# Mutating an antibody Fv against ribosomal protein uL29

The target was large ribosomal subunit protein uL29 from a Thermoproteota archaeon.

Target sequence (residues named without a prefix): MKVKELRKLSREERLKRLEELRLELIKYRGLFTAGKPPKNVKLLRNLRKEIARILTINREEELKNETKKK

Starting Fv (heavy chain H:, light chain L:, each numbered sequentially): VH: QVQLQQSGGGSVKPGGSLKLSCSASGFNISDYTMSWVRQTPEKRLEWVASMHLAGYFEYPDTVKGRFTISRDTVKNIVYLQMSSLRSEDTAMYYCVRGFFGMNYWGQGTTVTVSS VL: DVLLTQTPLSLPVSLGEQASISCRSSQSLLYSYGNNQLEWYLQKPGQSPKLLIYKTSNLNSGVPDRFSGSGSGTDFTLKISRVEAEDLGIYYCFQRRGSRETFGGGTKLEIK

Computed backbone of the complex, before any changes:
């Protein structure tokens, strides 16, 4: 999911998405450990990129809320 | 708005084949885990296929080798190719969007396998 | 495969009563990558199933707070504090342990 679409989500929805992406990463790593690795490592990189996008968006919202309440 | 519109069901004899379609709107199917779940006449629910966000496919042993999930990301359609159909495959088949919890279900498509 | 056993199979209630539905797993759902990945679904007559609860206890959007989920490991419970007519139907638990996903056999909530 791209940044534009992620920004349309509520914070709750982004946190749910973040958790789901982390679970997919855990499953992916488990397949490598079990000797059944998925062939396409680009998909793994895409999962990591989306996680980073969510963390960045959520941090931006936290900083805005902190400055508003001083 | 999220919608899943299903088609392609019907009646076939044992050993036959069908291809179910699930047209998605309001989201990109490549952004979510897409799954197929069937409901038997006895009202049991059975998961039968998933295409995970990470691009790997899963099937239970009951359908592995006979059912294939696939997609067309340009048309935004998910498919279930069913072959070597048996009477126990008779069910209502649901297309499901779920990455964490099956949040959206299609309307269902009836598949009947009988001699 | 992980088997989910629901009890009771049929639960007659009067409107306004509390209802409690059990789901037992043949294997622990406490795995390192999964918080207890147990979900609850309600299928009302003539409708597709709908997600009520995910991760054992989290209400899906739009689900009334008279619904609650609890449990850990192998034993899980769905409670309805005060049953309303719109709550009638078949309840299913569902688990995602590793790559194998299974449903419970269902519990029909119906009027006494």

All structures and binding effects here were model predictions, and experiments might show something different.

## Round 1: H:D31->F/H:Y32->S/H:F99->Y

The triple mutation H:D31->F/H:Y32->S/H:F99->Y scored far below the starting design, which remained the baseline. Originally, H:D31 and H:Y32 lay against M1, H:D31 hydrogen-bonded to M1 and R17, and H:F99 rested on R17. The variant could not be placed reliably on the target, so no new contacts were available to explain the drop.

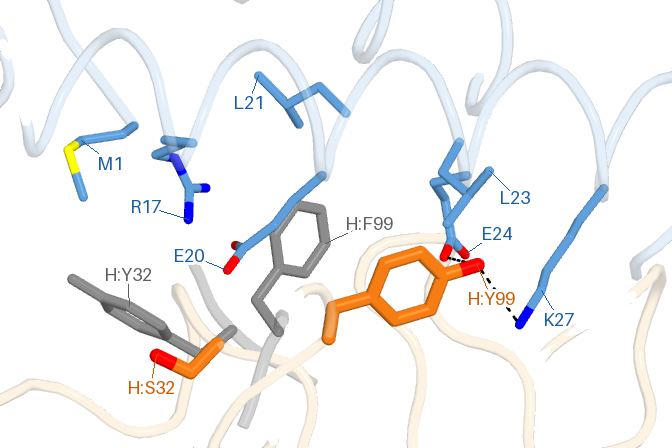
H:F99->Y and H:Y32->S, with old side chains in gray, new ones in orange, and target residues including M1, R17 and E20 in blue. Throughout, dashed lines are the polar contacts of just the one model drawn; the description keeps to bonds found in a majority of the models.

## Round 2: H:F100->M/L:K55->V/L:N60->S

Together, H:F100->M/L:K55->V/L:N60->S were predicted to diminish binding and were dropped. Methionine touched E13 and K16 but lacked the backbone hydrogen bonds from H:F100 to K16 and E20. Valine could not replace the salt bridge from L:K55 to E19, and L:Y33 left I26. Any of these losses could have mattered, whereas neither L:N60 nor L:S60 engaged the target steadily.

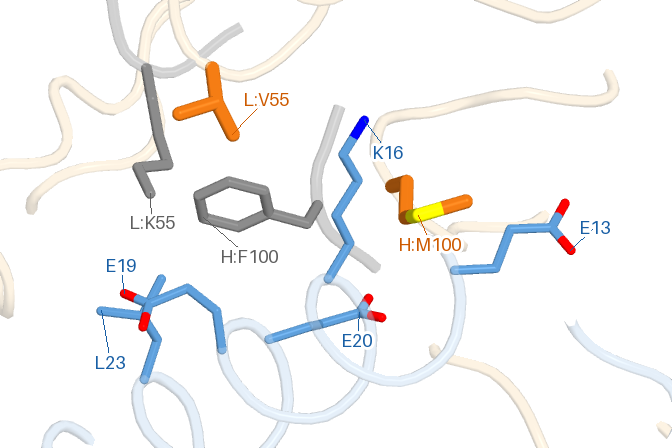
H:F100->M and L:K55->V beside target residues E13, K16, E19 and E20.

## Round 3: H:Y56->F/H:F100->I/L:G34->Y

With H:Y56->F/H:F100->I/L:G34->Y, the design scored above the baseline and replaced it. In CDR-H3, isoleucine settled against E19, E20 and L23, whereas phenylalanine had leaned on K16. The new CDR-L1 tyrosine reached L23 and I26, and H:F56 added K27 to its contact with L31. Elsewhere, L:E101 formed a salt bridge with K27. Fuller burial of the helix around L23 plausibly helped, though no mutation could be credited alone.

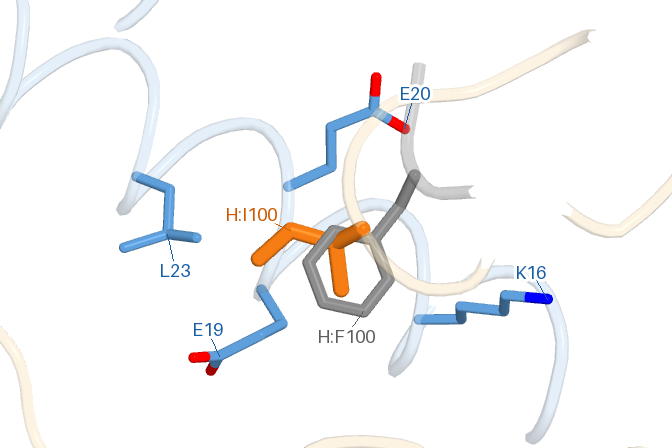
H:F100->I with target residues K16, E19, E20 and L23.

## Round 4: L:Y34->V/L:Y54->D/L:R96->W

Predicted binding was essentially unchanged by L:Y34->V/L:Y54->D/L:R96->W, so the baseline stood. Valine kept I26 but lost L23, and aspartate only grazed K16, where L:Y54 had packed. In CDR-L3, tryptophan covered L23, I26 and K27, whereas arginine had just brushed L23. The gains and losses may have cancelled.

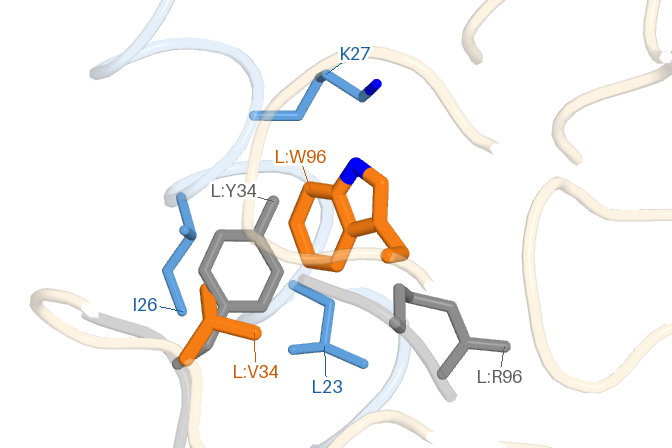
L:R96->W and L:Y34->V near target residues L23, I26 and K27.

## Round 5: H:Y32->K

The single mutation H:Y32->K scored about level with the baseline and was not kept. It traded the CDR-H1 tyrosine's contact with M1 for a positive charge near the similarly charged R17. New packing of H:F99 against L23 and E24 may have compensated, or the tyrosine may have contributed little.

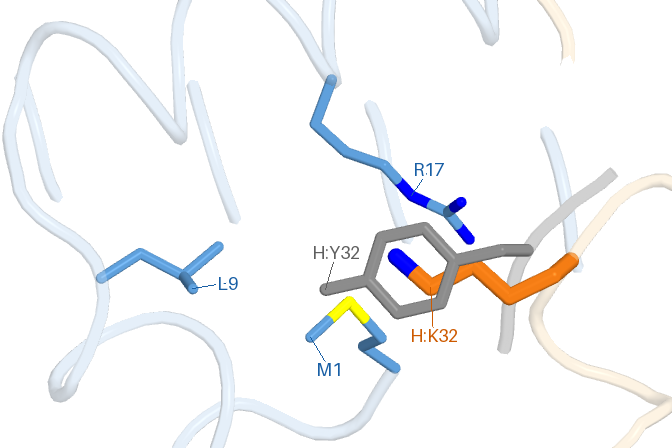
H:Y32->K with target residues M1, L9 and R17.

## Round 6: H:D31->N/H:L53->I/H:F56->V

The combination H:D31->N/H:L53->I/H:F56->V was predicted to boost binding and became the baseline. Asparagine preserved the backbone hydrogen bond to R17 while removing a negative charge near E5. In CDR-H2, H:I53 kept the backbone bond to E24 but gave up leucine's packing, while neighbouring H:A54 gained L43 and L47. Valine touched Y28 as well as K27 and L31. Reduced repulsion and a closer loop fit were both possible explanations.

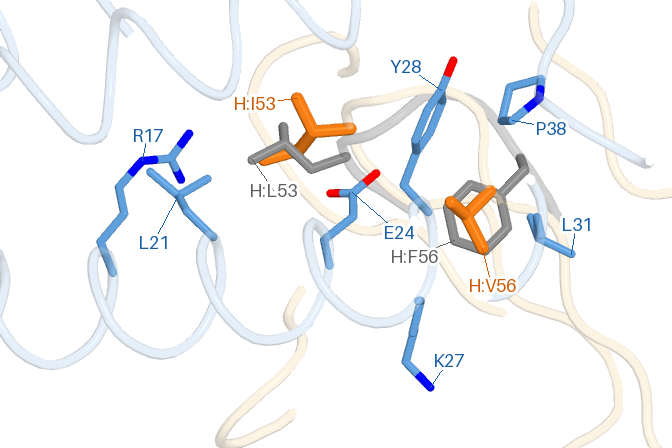
H:F56->V and H:L53->I with target residues including E24, K27, Y28 and L31.

## Round 7: H:F99->L

On its own, H:F99->L scored below the baseline and was discarded. The phenyl ring had spanned E20, L23 and K27, while leucine touched R17 instead. Adjacent H:I100 also lost its backbone hydrogen bonds to K16 and E20, suggesting that the ring both covered the helix and helped position CDR-H3.

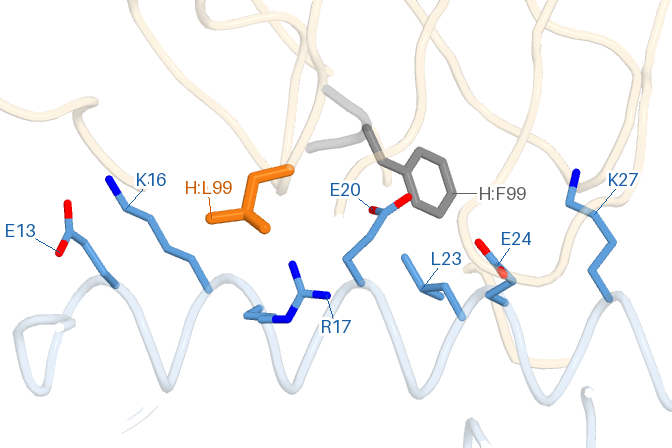
H:F99->L among target residues including R17, E20, L23 and K27.

## Round 8: L:Y54->P

The framework mutation L:Y54->P was predicted to diminish binding, and tyrosine was retained. Its ring had lain against K16, whose long aliphatic stem suits an aromatic partner. Proline made no lasting contact, and L:K55 stopped packing against E19. The cost could have come from the missing ring or from proline's constraint on the backbone.

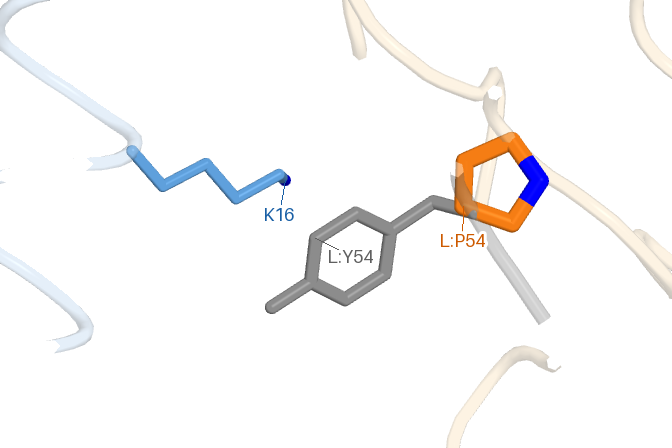
L:Y54->P beside target residue K16.

## Round 9: H:I53->L/H:V56->G/H:F99->W

A variant carrying H:I53->L/H:V56->G/H:F99->W scored below the baseline and was set aside. Leucine found R17, E20 and L21, but glycine offered only a backbone hydrogen bond to Y28 in place of valine's packing on K27, Y28 and L31. Tryptophan held E20 and L23 but missed K27. Lost coverage from K27 to L31 may have outweighed the gains.

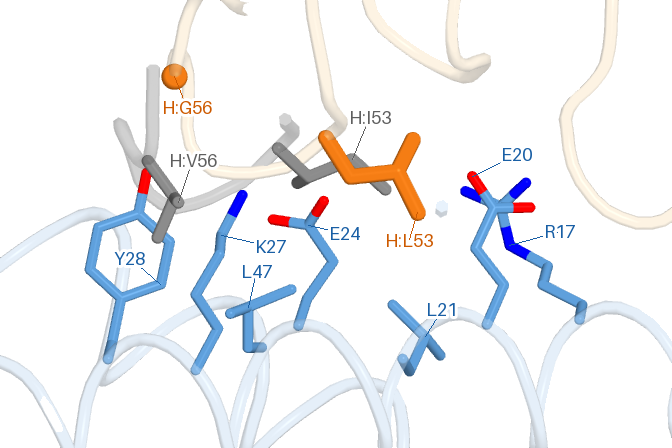
H:I53->L and H:V56->G with target residues including R17, L21, E24 and Y28.

## Round 10: H:I53->Y/H:A54->V/H:V56->N

Changing CDR-H2 by H:I53->Y/H:A54->V/H:V56->N was predicted to diminish binding, leaving the baseline in place. Tyrosine reached L21 and E50, and valine met N46 and L47, but both positions lost their backbone bonds to E24. Asparagine hydrogen-bonded to Y28 while giving up K27 and L31. H:F99 also left L23 and K27, so the added bulk may have shifted the whole Fv.

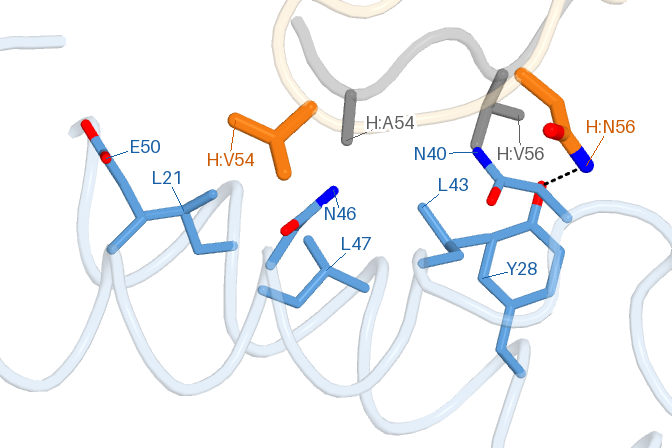
H:A54->V and H:V56->N near target residues Y28, N46 and L47, with the old binder superimposed on the new pose.

## Round 11: H:G55->E

H:G55->E scored above the baseline and was carried forward. Glycine had only skimmed E24, P38 and L43, whereas glutamate packed against L43. No salt bridge appeared, so the benefit may have come from the side chain's methylene groups or from a less flexible CDR-H2. It came despite H:A54 losing L47 and H:V56 losing K27.

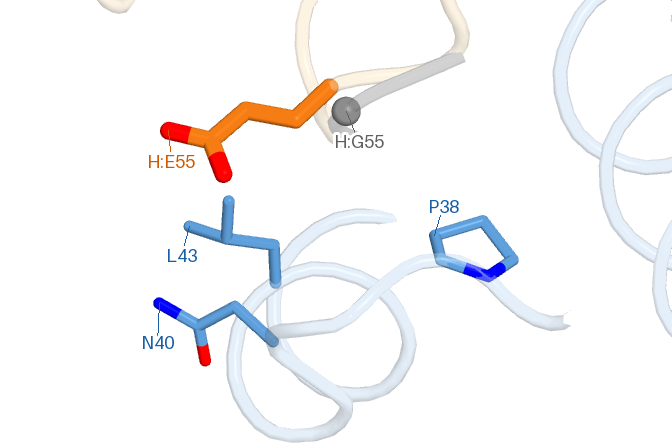
H:G55->E with target residues P38, N40 and L43.

## Round 12: H:E58->I/H:F99->W/H:I100->T

The mutations H:E58->I/H:F99->W/H:I100->T were predicted to diminish binding sharply and were rejected. H:I58 still touched K27 but could not form glutamate's salt bridge, and tryptophan lost E20. The smaller, polar threonine packed only on E20, where H:I100 had also covered K16, E19 and L23. Losing a charge pair and nonpolar coverage together probably accounted for the drop.

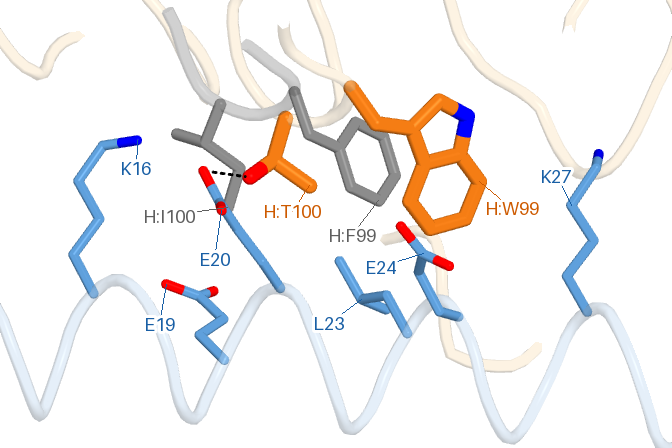
H:F99->W and H:I100->T with target residues including K16, E20, L23 and K27.

## Round 13: L:Y34->F

L:Y34->F made no clear difference to predicted binding, and the baseline kept its tyrosine. Phenylalanine stayed on L23 and packed against K27 instead of hydrogen-bonding to it. The hydroxyl group therefore appeared dispensable.

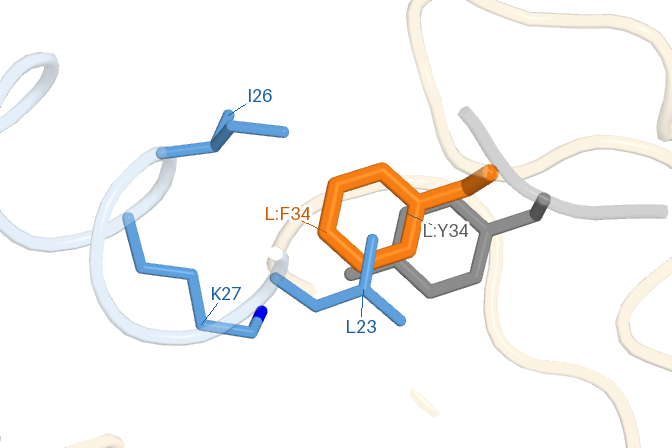
L:Y34->F beside target residues L23, I26 and K27.

## Round 14: H:A54->V/H:V56->W/H:F99->L

After H:A54->V/H:V56->W/H:F99->L, the design scored below the baseline and was not adopted. H:V54 exchanged L43 for L47, tryptophan kept L31 but lost Y28, and leucine lacked the phenyl ring's contact with K27. Because H:F99->L had been unfavorable alone, it probably contributed here too.

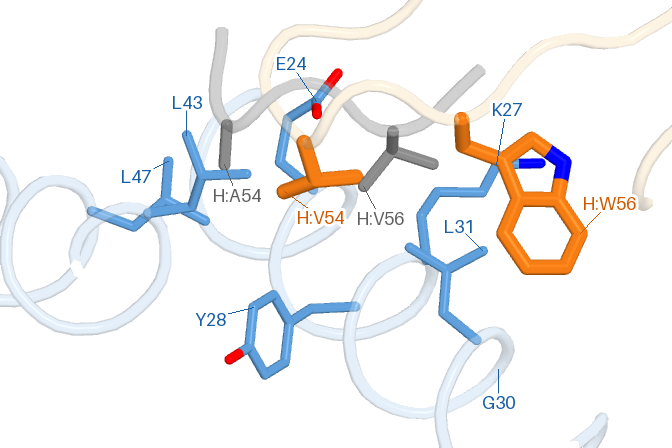
H:A54->V and H:V56->W with target residues including Y28, L31, L43 and L47.

## Round 15: H:E55->S/L:Y34->S/L:G98->A

The H:E55->S/L:Y34->S/L:G98->A variant scored far below the baseline and was dropped. H:S55 no longer held L43, while L:S34 scarcely reached L23 and lacked tyrosine's hydrogen bond to K27. The backbone bond from L:G98 to K27 also disappeared. These simultaneous losses on both chains likely added up.

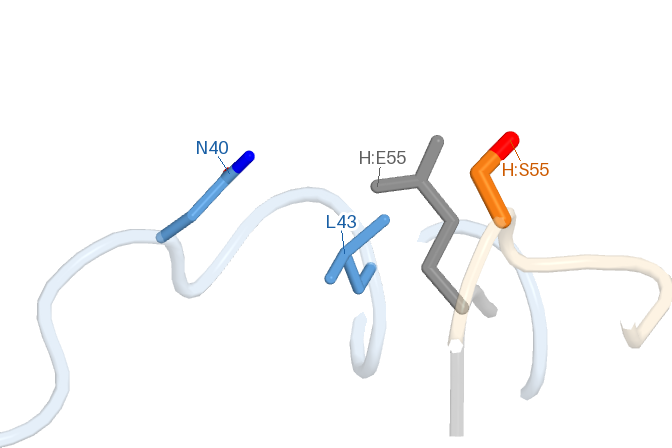
H:E55->S near target residues N40 and L43.

## The design with H:D31->N/H:L53->I/H:G55->E/H:Y56->V/H:F100->I/L:G34->Y

The best design accumulated the mutations of rounds 3, 6 and 11. It scored far above the starting Fv, and its interface was predicted with confidence.

Final sequence: VH: QVQLQQSGGGSVKPGGSLKLSCSASGFNISNYTMSWVRQTPEKRLEWVASMHIAEVFEYPDTVKGRFTISRDTVKNIVYLQMSSLRSEDTAMYYCVRGFIGMNYWGQGTTVTVSS VL: DVLLTQTPLSLPVSLGEQASISCRSSQSLLYSYYNNQLEWYLQKPGQSPKLLIYKTSNLNSGVPDRFSGSGSGTDFTLKISRVEAEDLGIYYCFQRRGSRETFGGGTKLEIK

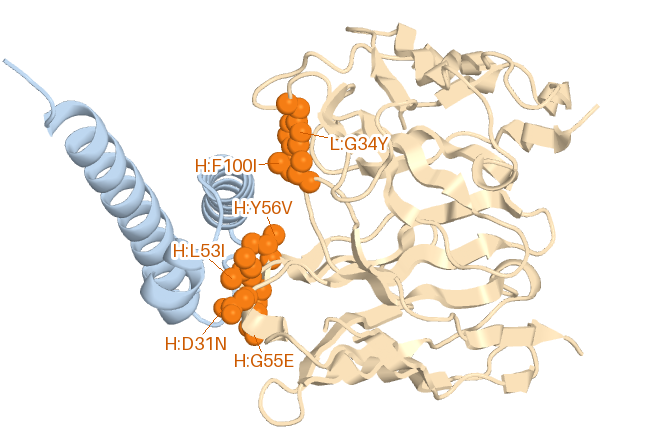
The final complex, with the target in pale blue, the binder in pale orange, and side chains that differ from the start as orange spheres.

## What uL29 wants from a binder

The predictions favored nonpolar coverage of the target helix from K16 to L31, including the stems of its charged residues. At the centre, phenylalanine at H:99 and isoleucine at H:100 met E20 and L23, joined on L23 by either tyrosine or phenylalanine at L:34. In CDR-H2, compact H:A54 and H:V56 suited the patch formed by Y28, L31 and L43, with the loop backbone bonded to E24 and glutamate at H:55 long enough to reach L43.

Around this core, the favored design paired L:K55 with E19 and H:E58 with K27, and carried neutral asparagine at H:31. It also kept L:Y54 against K16 and the L:G98 backbone bonded to K27.

The clearest substitutions to avoid, each unfavorable alone in the predictions, were leucine at H:99 and proline at L:54. Combined mutations argued more tentatively against tryptophan at H:99, threonine at H:100, extra bulk at H:54, serine at H:55 or L:34, and removal of either salt bridge.